The starting design was a 114-residue nanobody, modelled against a largely helical face of a DUF4258 domain-containing protein from Planctomycetota. None of these binders was made or assayed; structures and binding effects alike were computed.

Target sequence: MQLFQKLKTLVFEERYVIGQHASERLEERGMMEWQAVVGLANGVLLKERLDAQPNPIIEVSQILEDGTRVKAVWSYLGNSGFAKLVTVHYFDEE

Starting nanobody, numbered sequentially rather than by an antibody scheme: QVQLVESGGGLVQAGGSLRLSCAASGSISSINIMGWYRQAPGKQRELVAAIAISGDTLYADSVKGRFTLSRDNAKNTVYLQMNSLKPEDTAVYYCNVRSRGRYWGQGTQVTVSS

Folding the sequences together gives this model.
């Protein structure tokens, strides 16, 4: 839970980056980055992986403005102190 | 767009309490975050507290246990109850809505005298 709170704080402080892979996944469905950013605060923590390499991550269930549900992967970039949206997965994909 | 109407600032002695409120109107997306930032002279604006649609809240470490943020989703209004105020809480407090964009109130001065 501590990592989830830290990442939310960083996002609120505009200390985040959107990873290229995440950007591409959002663009595939015409989803804007702000929806994933705002969705972190309204999200439900699914998993924390403090031992993930190269950086610790969280997996969060988020709901986009149109009701689409995604699993977002956020990391804490230890070198910069920024949050990073690593990727998103759509639950309705087959 | 979004308009924010702030109220509740003022002058108070250390140890006292204030309650800030901020009503948002206009085109606000169904997913949003509301909260308060503050800025003291010569310092950068910092997050004080933020609250999600679900009511889940996030507080800066410096205010945990003293400040309580709540929201009324039907009115798009947030309330910041500030207890046990300290001189270091002196700042201009800005209401914020984060959705597609970031919208800011005009700010309300909070001054805590010792």
């Amino acid at each position: 839970m501590q990592l989830f709170q830290k990442l939310k704080t960083l996002v609120f402080e505009e200390r985040y980056v959107i990873g290229q892979h995440a950007s591409e996944r959002l663009e595939e469905r015409g989803m804007m980055e702000w929806q994933a950013v705002v969705g972190l605060a309204n999200g439900v923590l699914l998993k924390e992986r403090l031992d993930a390499q190269p950086n610790p991550i969280i997996e969060v269930s988020q709901i986009l403005e149109d009701g689409t549900r995604v699993k977002a992967v956020w990391s804490y970039l230890g070198n910069s102190g920024f949050a990073k949206l690593v990727t998103v997965h759509y639950f309705d994909e087959e | 767009q979004v308009q924010l109407v702030e109220s509740g600032g003022g002058l108070v002695q250390a140890g006292g309490s204030l309650r800030l409120s901020c009503a948002a109107s206009g085109s606000i997306s169904s997913i949003n975050i509301m909260g308060w930032y503050r800025q003291a002279p010569g310092k950068q604006r910092e997050l004080v507290a933020a609250i999600a649609i679900s009511g889940d809240t996030l507080y800066a470490d410096s205010v945990k246990g003293r400040f309580t943020l709540s929201r009324d989703n039907a009115k798009n209004t947030v309330y910041l109850q500030m207890n046990s105020l300290k001189p270091e809480d002196t700042a201009v407090y800005y209401c914020n809505v984060r959705s597609r964009g970031r919208y800011w109130g005009q700010g309300t001065q909070v001054t805590v005298s010792s």

The nanobody's Ile33, Leu47 and Ala50 gathered around target Phe12, whose backbone accepted a hydrogen bond from binder Tyr37. CDR1 lay across target Trp34, Val38 and Glu65, and the backbones of CDR1 and CDR2 both hydrogen-bonded to target Asn42. CDR2 also reached the target's Gln5, Lys8 and Thr9, while two CDR3 arginines paired with target Glu14. Each variant was built on and compared with the reference, meaning the best design up to that point.

Ser99Trp replaced a CDR3 serine that only grazed target Trp34 and Val38. The variant was predicted to bind much less tightly than the reference and was dropped. It could not be placed reliably on the target, possibly because an indole was too large for the space.

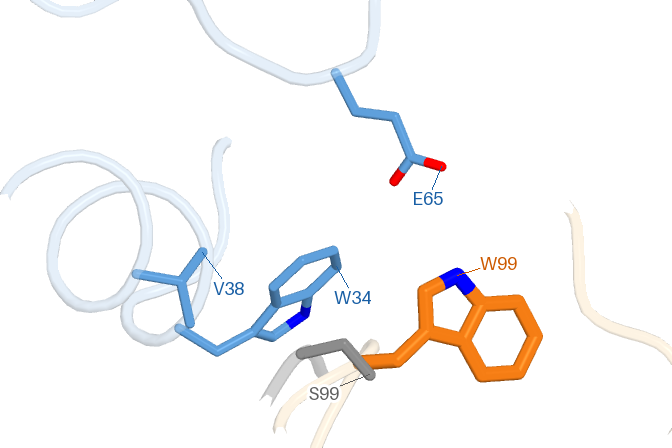
Ser99Trp, with the old side chain in gray, the new one in orange, and target Trp34, Val38 and Glu65 in blue. The close-ups each come from a single predicted structure, whose polar contacts are dashed; the discussion ignores those that don't recur across predictions.

Leu58Thr changed a CDR2 leucine resting against target Gln5, Lys8 and Thr9. The mutation raised predicted affinity, and this variant became the reference. The threonine hydrogen-bonded to target Gln5 and touched Phe12, though binder Arg98 lost its salt bridge to target Glu14. A short side chain with both a hydroxyl and a methyl probably suited this partly polar spot.

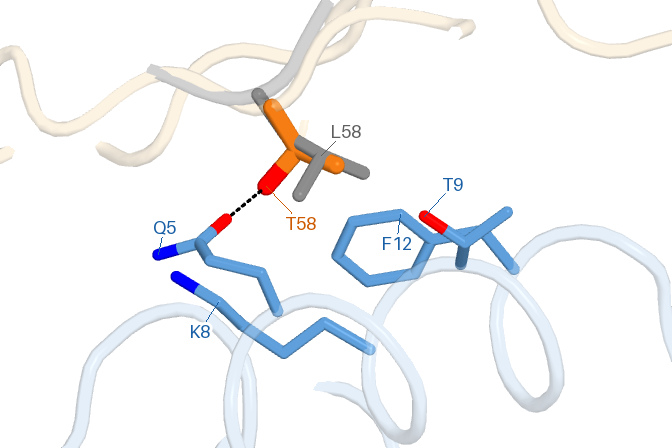
Leu58Thr beside target Gln5, Lys8, Thr9 and Phe12.

Ile31Glu+Ser54Asn altered a CDR1 isoleucine lying on target Val38, Asn42, Leu64 and Glu65, and a CDR2 serine that brushed target Asn42. The pair appeared beneficial to modelled binding, and both were carried forward. Binder Glu31 lay against target Trp34, Leu64 and Glu65, hydrogen-bonding to Gln35 and the Glu65 backbone despite the nearby like charge. Binder Ser29 gained a hydrogen bond to target Glu65, while binder Asn54 stayed peripheral. The added polar contacts may have helped, but neither mutation was tried alone.

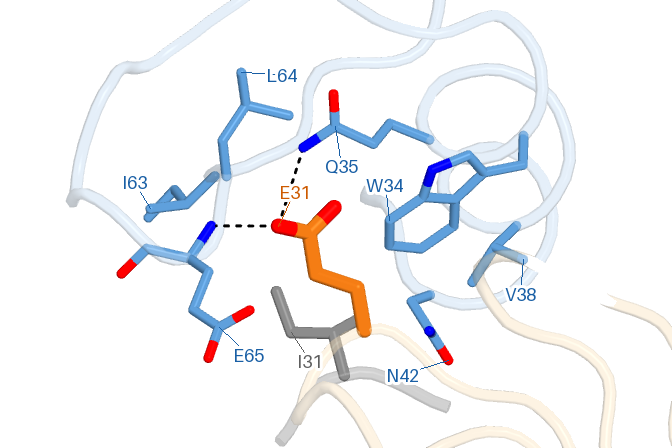
Ile31Glu among target Trp34, Gln35, Leu64 and Glu65.

Arg102Thr exchanged a CDR3 arginine that leaned on target Glu14 and formed a salt bridge with it. In silico, it lowered affinity and was not kept. The threonine found no lasting partner, so the missing charge pair was the likely cost.

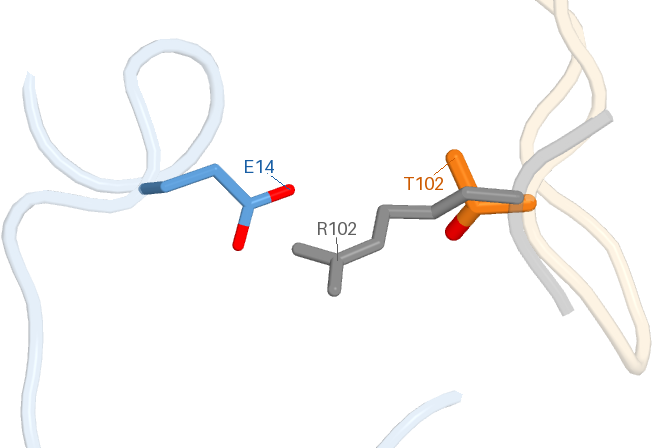
Arg102Thr next to target Glu14.

Arg98Asn changed another CDR3 arginine, which in this reference formed a salt bridge with target Glu14 and a hydrogen bond with target Tyr16. The variant showed greatly reduced predicted binding and was discarded. No dependable binding arrangement emerged. Asparagine presumably lacked the reach and charge to take over the arginine's role.

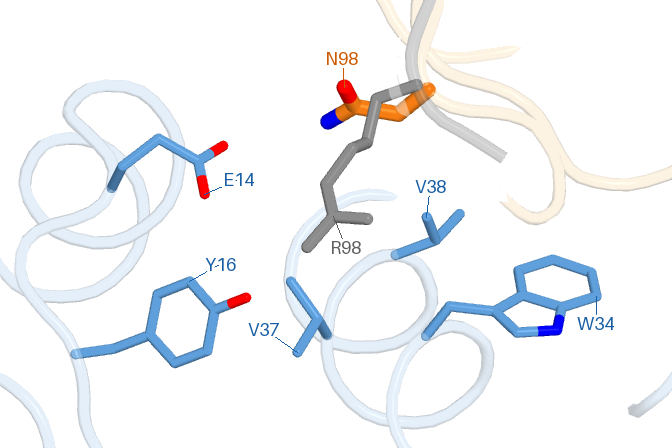
Arg98Asn laid onto the earlier design's pose, near target Glu14, Tyr16 and Val37.

Ala50Tyr+Arg100Leu replaced a CDR2 alanine touching target Phe12 and a CDR3 arginine lying on target Trp34. Checked in silico, the pair looked like a major downgrade and was set aside. The tyrosine contacted target Lys8, Phe12 and Ala41, and the leucine stayed on Trp34, but binder Thr58 lost touch with target Phe12. Crowding around that ring or removal of the arginine could have been responsible.

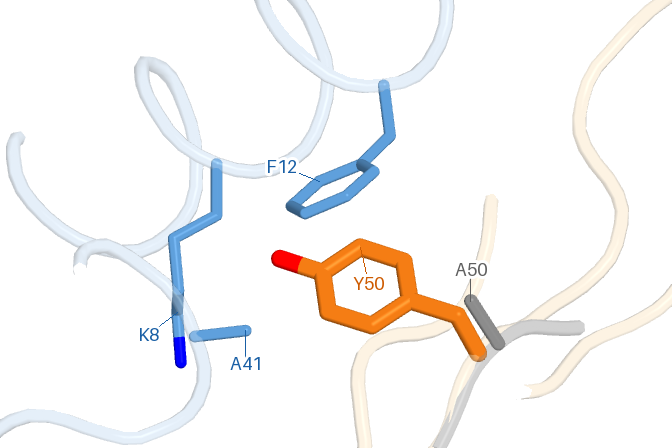
Ala50Tyr with target Lys8, Phe12 and Ala41.

Thr58Leu restored the original leucine in place of the threonine that hydrogen-bonded to target Gln5 and touched Phe12. This variant was expected to bind far less tightly than the reference, so the threonine stayed. Leucine contacted target Lys8 and Phe12 but offered Gln5 no hydrogen bond, again suggesting that the hydroxyl mattered.

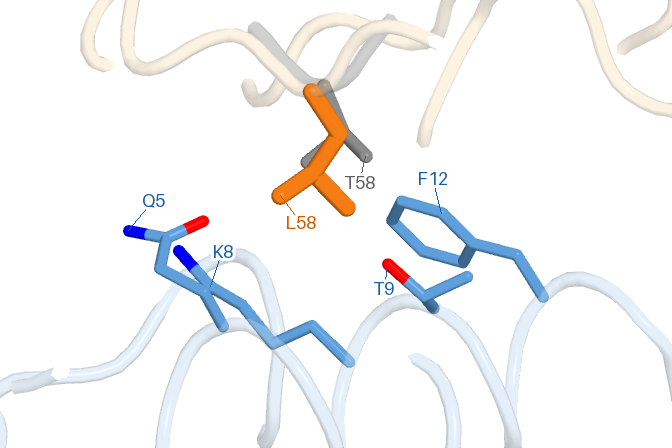
Thr58Leu facing target Gln5, Lys8, Thr9 and Phe12.

Asn32Ser shortened a CDR1 residue whose backbone hydrogen-bonded to target Asn42. The mutation sharply lowered computed affinity and was rejected. The serine made no persistent contact, binder Glu31 took over the backbone bond, and binder Ser29 and Glu31 both left target Trp34. The asparagine side chain may therefore have helped hold the loop in shape.

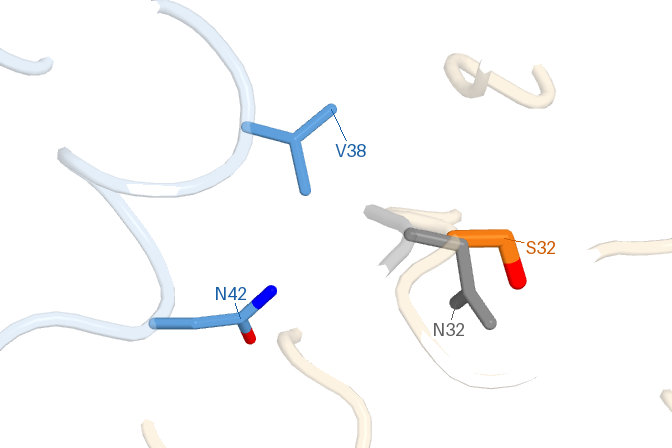
Asn32Ser near target Val38 and Asn42.

Asn32Leu put a nonpolar side chain of similar size at that same backbone link to target Asn42. It appeared highly detrimental to predicted binding and was not retained. The nanobody had no well-defined position on the target. Together with the serine result, this suggested a need for asparagine's particular combination of shape and polarity.

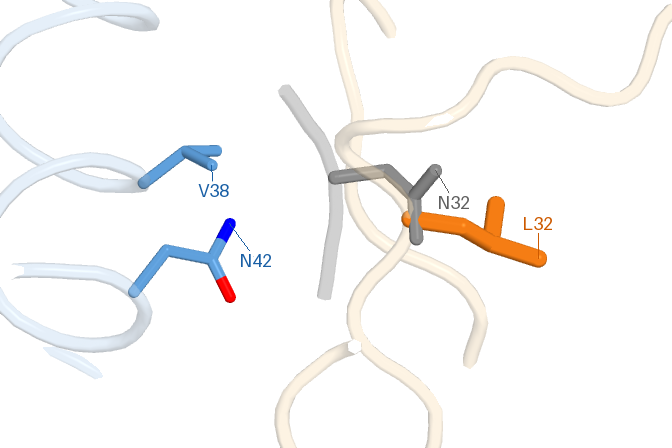
Asn32Leu near target Val38 and Asn42.

Thr58Gly removed the CDR2 side chain that met target Gln5 and Phe12. In silico, it reduced affinity, and the reference stood. Glycine only skimmed the surface, but binder Asp56 gained a salt bridge to target Lys8, and the backbone of binder Thr57 bonded to target Gln5. These neighbours may have compensated in part, making glycine less costly than leucine.

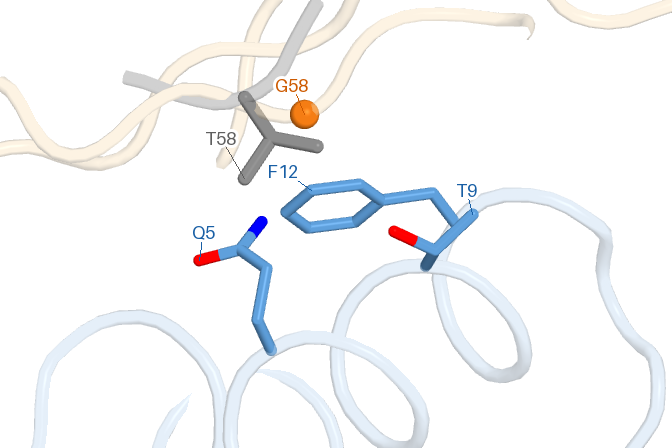
Thr58Gly alongside target Gln5, Thr9 and Phe12.

Thr58Val kept the threonine's branched shape beside target Phe12 but put a methyl where the hydroxyl met target Gln5. The variant showed much weaker modelled binding and was dropped. Valine rested on target Thr9 and Phe12 without the hydrogen bond. Because the two side chains are so alike in shape, this was the clearest sign that the hydroxyl was important.

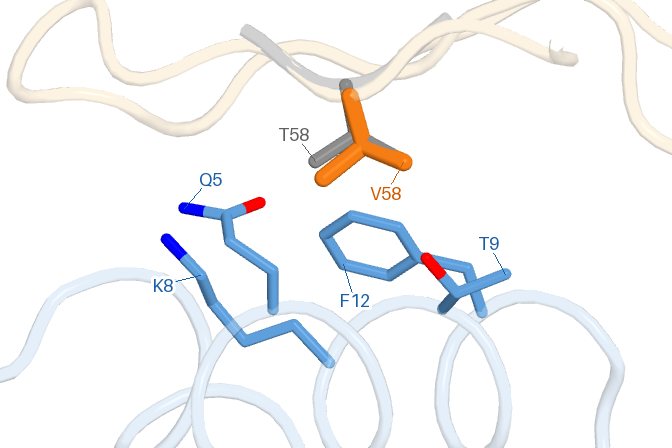
Thr58Val with target Gln5, Lys8, Thr9 and Phe12.

Ser29Lys+Arg100Trp changed CDR1 and CDR3 residues that both touched target Trp34, the serine also hydrogen-bonding to target Glu65. Assessed computationally, the pair looked like a severe downgrade and was not adopted. No trustworthy complex emerged. Extra bulk around target Trp34 was a possible cause, but the two effects could not be separated.

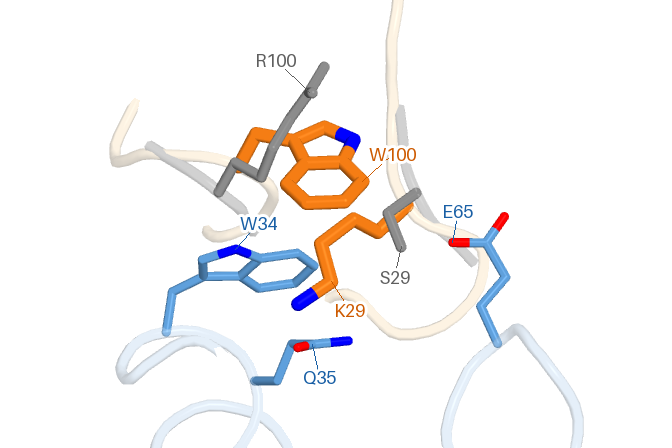
Ser29Lys+Arg100Trp laid onto the earlier design's pose, with target Trp34, Gln35 and Glu65.

Arg100Tyr changed only the CDR3 arginine lying on target Trp34. The variant was predicted to bind much less tightly than the reference, so the arginine remained. Tyrosine still touched that tryptophan, while binder Glu31 lost contact with target Trp34, Gln35 and Leu64. A flexible cation may have suited the indole better than a neutral ring did, consistent with the paired variants carrying leucine or tryptophan here.

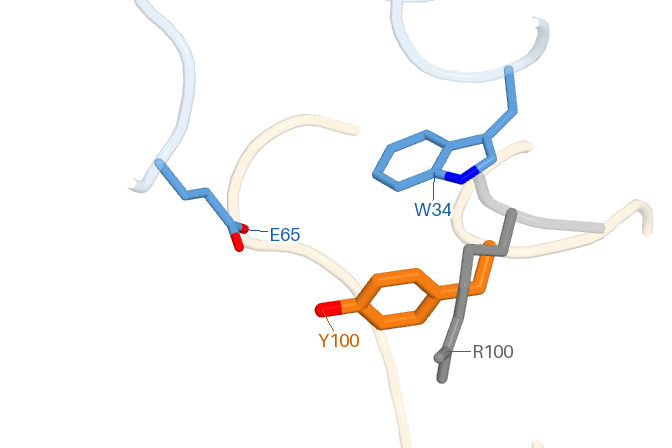
Arg100Tyr beside target Trp34 and Glu65.

Thr58Arg placed a long, charged side chain where threonine contacted target Gln5 and Phe12. It greatly lowered predicted affinity and was discarded. Arginine lay along target Lys8, Thr9 and Phe12, with its positive charge close to that of the lysine. Repulsion probably added to the loss of the threonine's hydrogen bond.

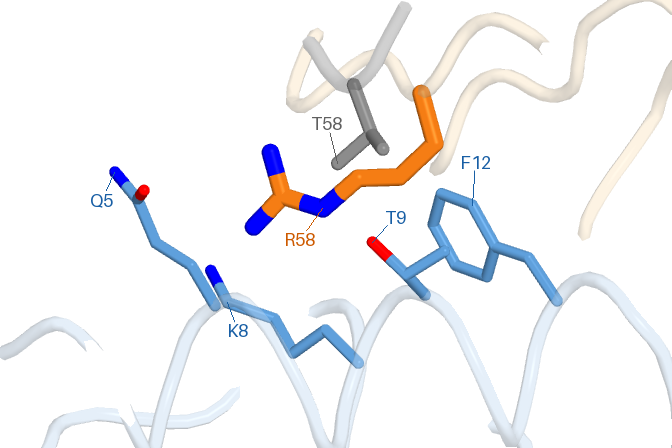
Thr58Arg among target Gln5, Lys8, Thr9 and Phe12.

Ile53Thr altered a CDR2 isoleucine that rested against target Asn42 and hydrogen-bonded to it through the backbone. It appeared strongly beneficial to computed binding and joined the reference. Threonine kept the backbone bond, while binder Asn54 added another to target Asn42 and binder Glu31 settled against that same residue. A smaller, more polar side chain may have let the loops close around the target asparagine. Binder Glu31 lost its contacts with target Trp34 and Gln35, so similar losses probably did not by themselves explain the earlier setbacks.

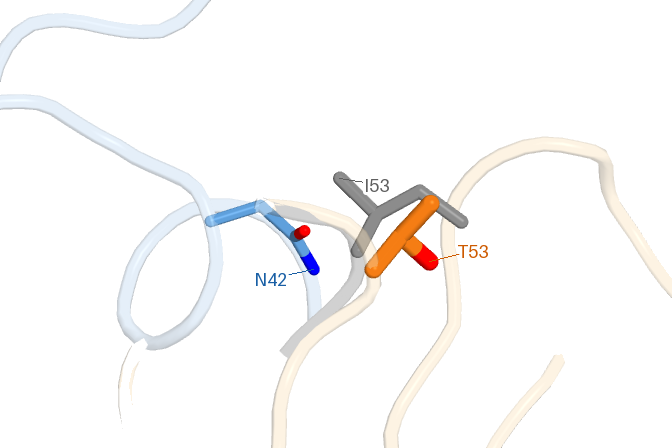
Ile53Thr next to target Asn42.

Asp56Trp replaced a CDR2 aspartate that now made only glancing contact with target Lys8, Ala41 and Gly43. In silico, it raised affinity, and the variant became the reference. Tryptophan spread over target Gln5, Lys8, Thr9 and Ala41 and hydrogen-bonded to Gln5. The backbone of binder Thr57 also bonded to target Gln5, and binder Thr58 to target Thr9. Covering this underused patch probably outweighed the losses, which included the bond from binder Tyr37 to the target Phe12 backbone.

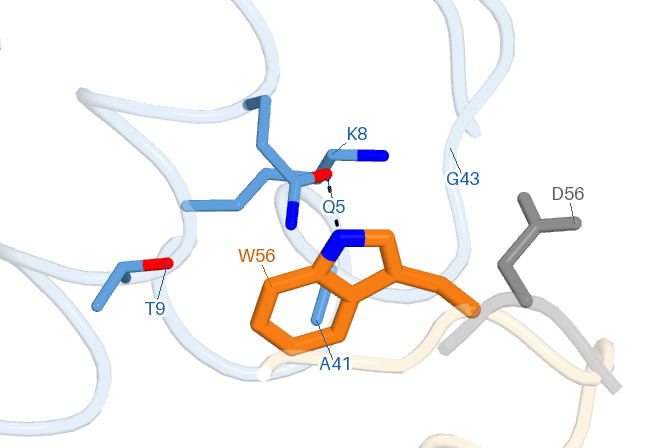
Asp56Trp with target Gln5, Lys8, Thr9, Ala41 and Gly43.

Arg98Asp reversed the charge of a CDR3 residue that by then lay against target Phe12 and Val37. The variant showed drastically reduced predicted binding and was not kept. As with asparagine here, no reliable placement was found. Aspartate was probably too short to replace those contacts and may have been repelled by target Glu14.

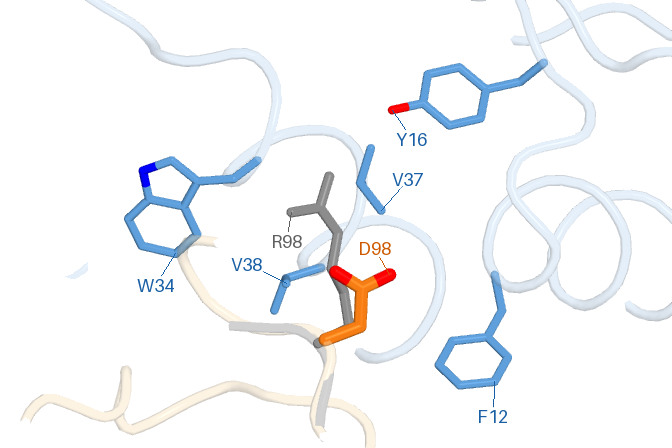
Arg98Asp laid onto the earlier design's pose, near target Phe12, Tyr16 and Val37.

The best design overall was Ile31Glu+Ile53Thr+Ser54Asn+Asp56Trp+Leu58Thr. It was predicted to bind far better than the starting nanobody, with a confidently modelled interface.

Final sequence: QVQLVESGGGLVQAGGSLRLSCAASGSISSENIMGWYRQAPGKQRELVAAIATNGWTTYADSVKGRFTLSRDNAKNTVYLQMNSLKPEDTAVYYCNVRSRGRYWGQGTQVTVSS

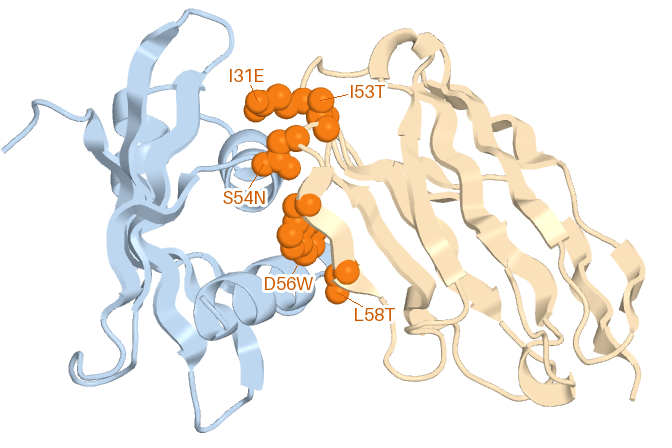
The final complex, with the target in pale blue, the binder in pale orange and the side chains that differ from the start as orange spheres.

Overall, the predictions favored a binder that enclosed target Phe12 and presented backbone hydrogen bonds to target Asn42. Binder Ile33, Tyr37, Leu47 and Ala50 supplied the largely nonpolar enclosure, and binder Asn32, Thr53 and Asn54 supplied the bonds, with asparagine preferred at position 32 and small, polar threonine at 53. Along the target helix bearing Gln5, Lys8 and Thr9, they favored a broad aromatic side chain able to hydrogen-bond at binder position 56 and a compact hydroxyl-bearing one at 58. In CDR3 they favored keeping the arginines: Arg98 against target Phe12 and Val37, Arg100 on target Trp34, and Arg102 paired with target Glu14.

The predictions disfavored replacing those arginines, putting tryptophan at binder position 99, serine or leucine at 32, and leucine, valine, arginine or glycine at 58. Binder Glu31 and Asn54 were supported only as a pair, while Lys29 and Tyr50 were disfavored only alongside a mutation of Arg100, so their individual effects remained open.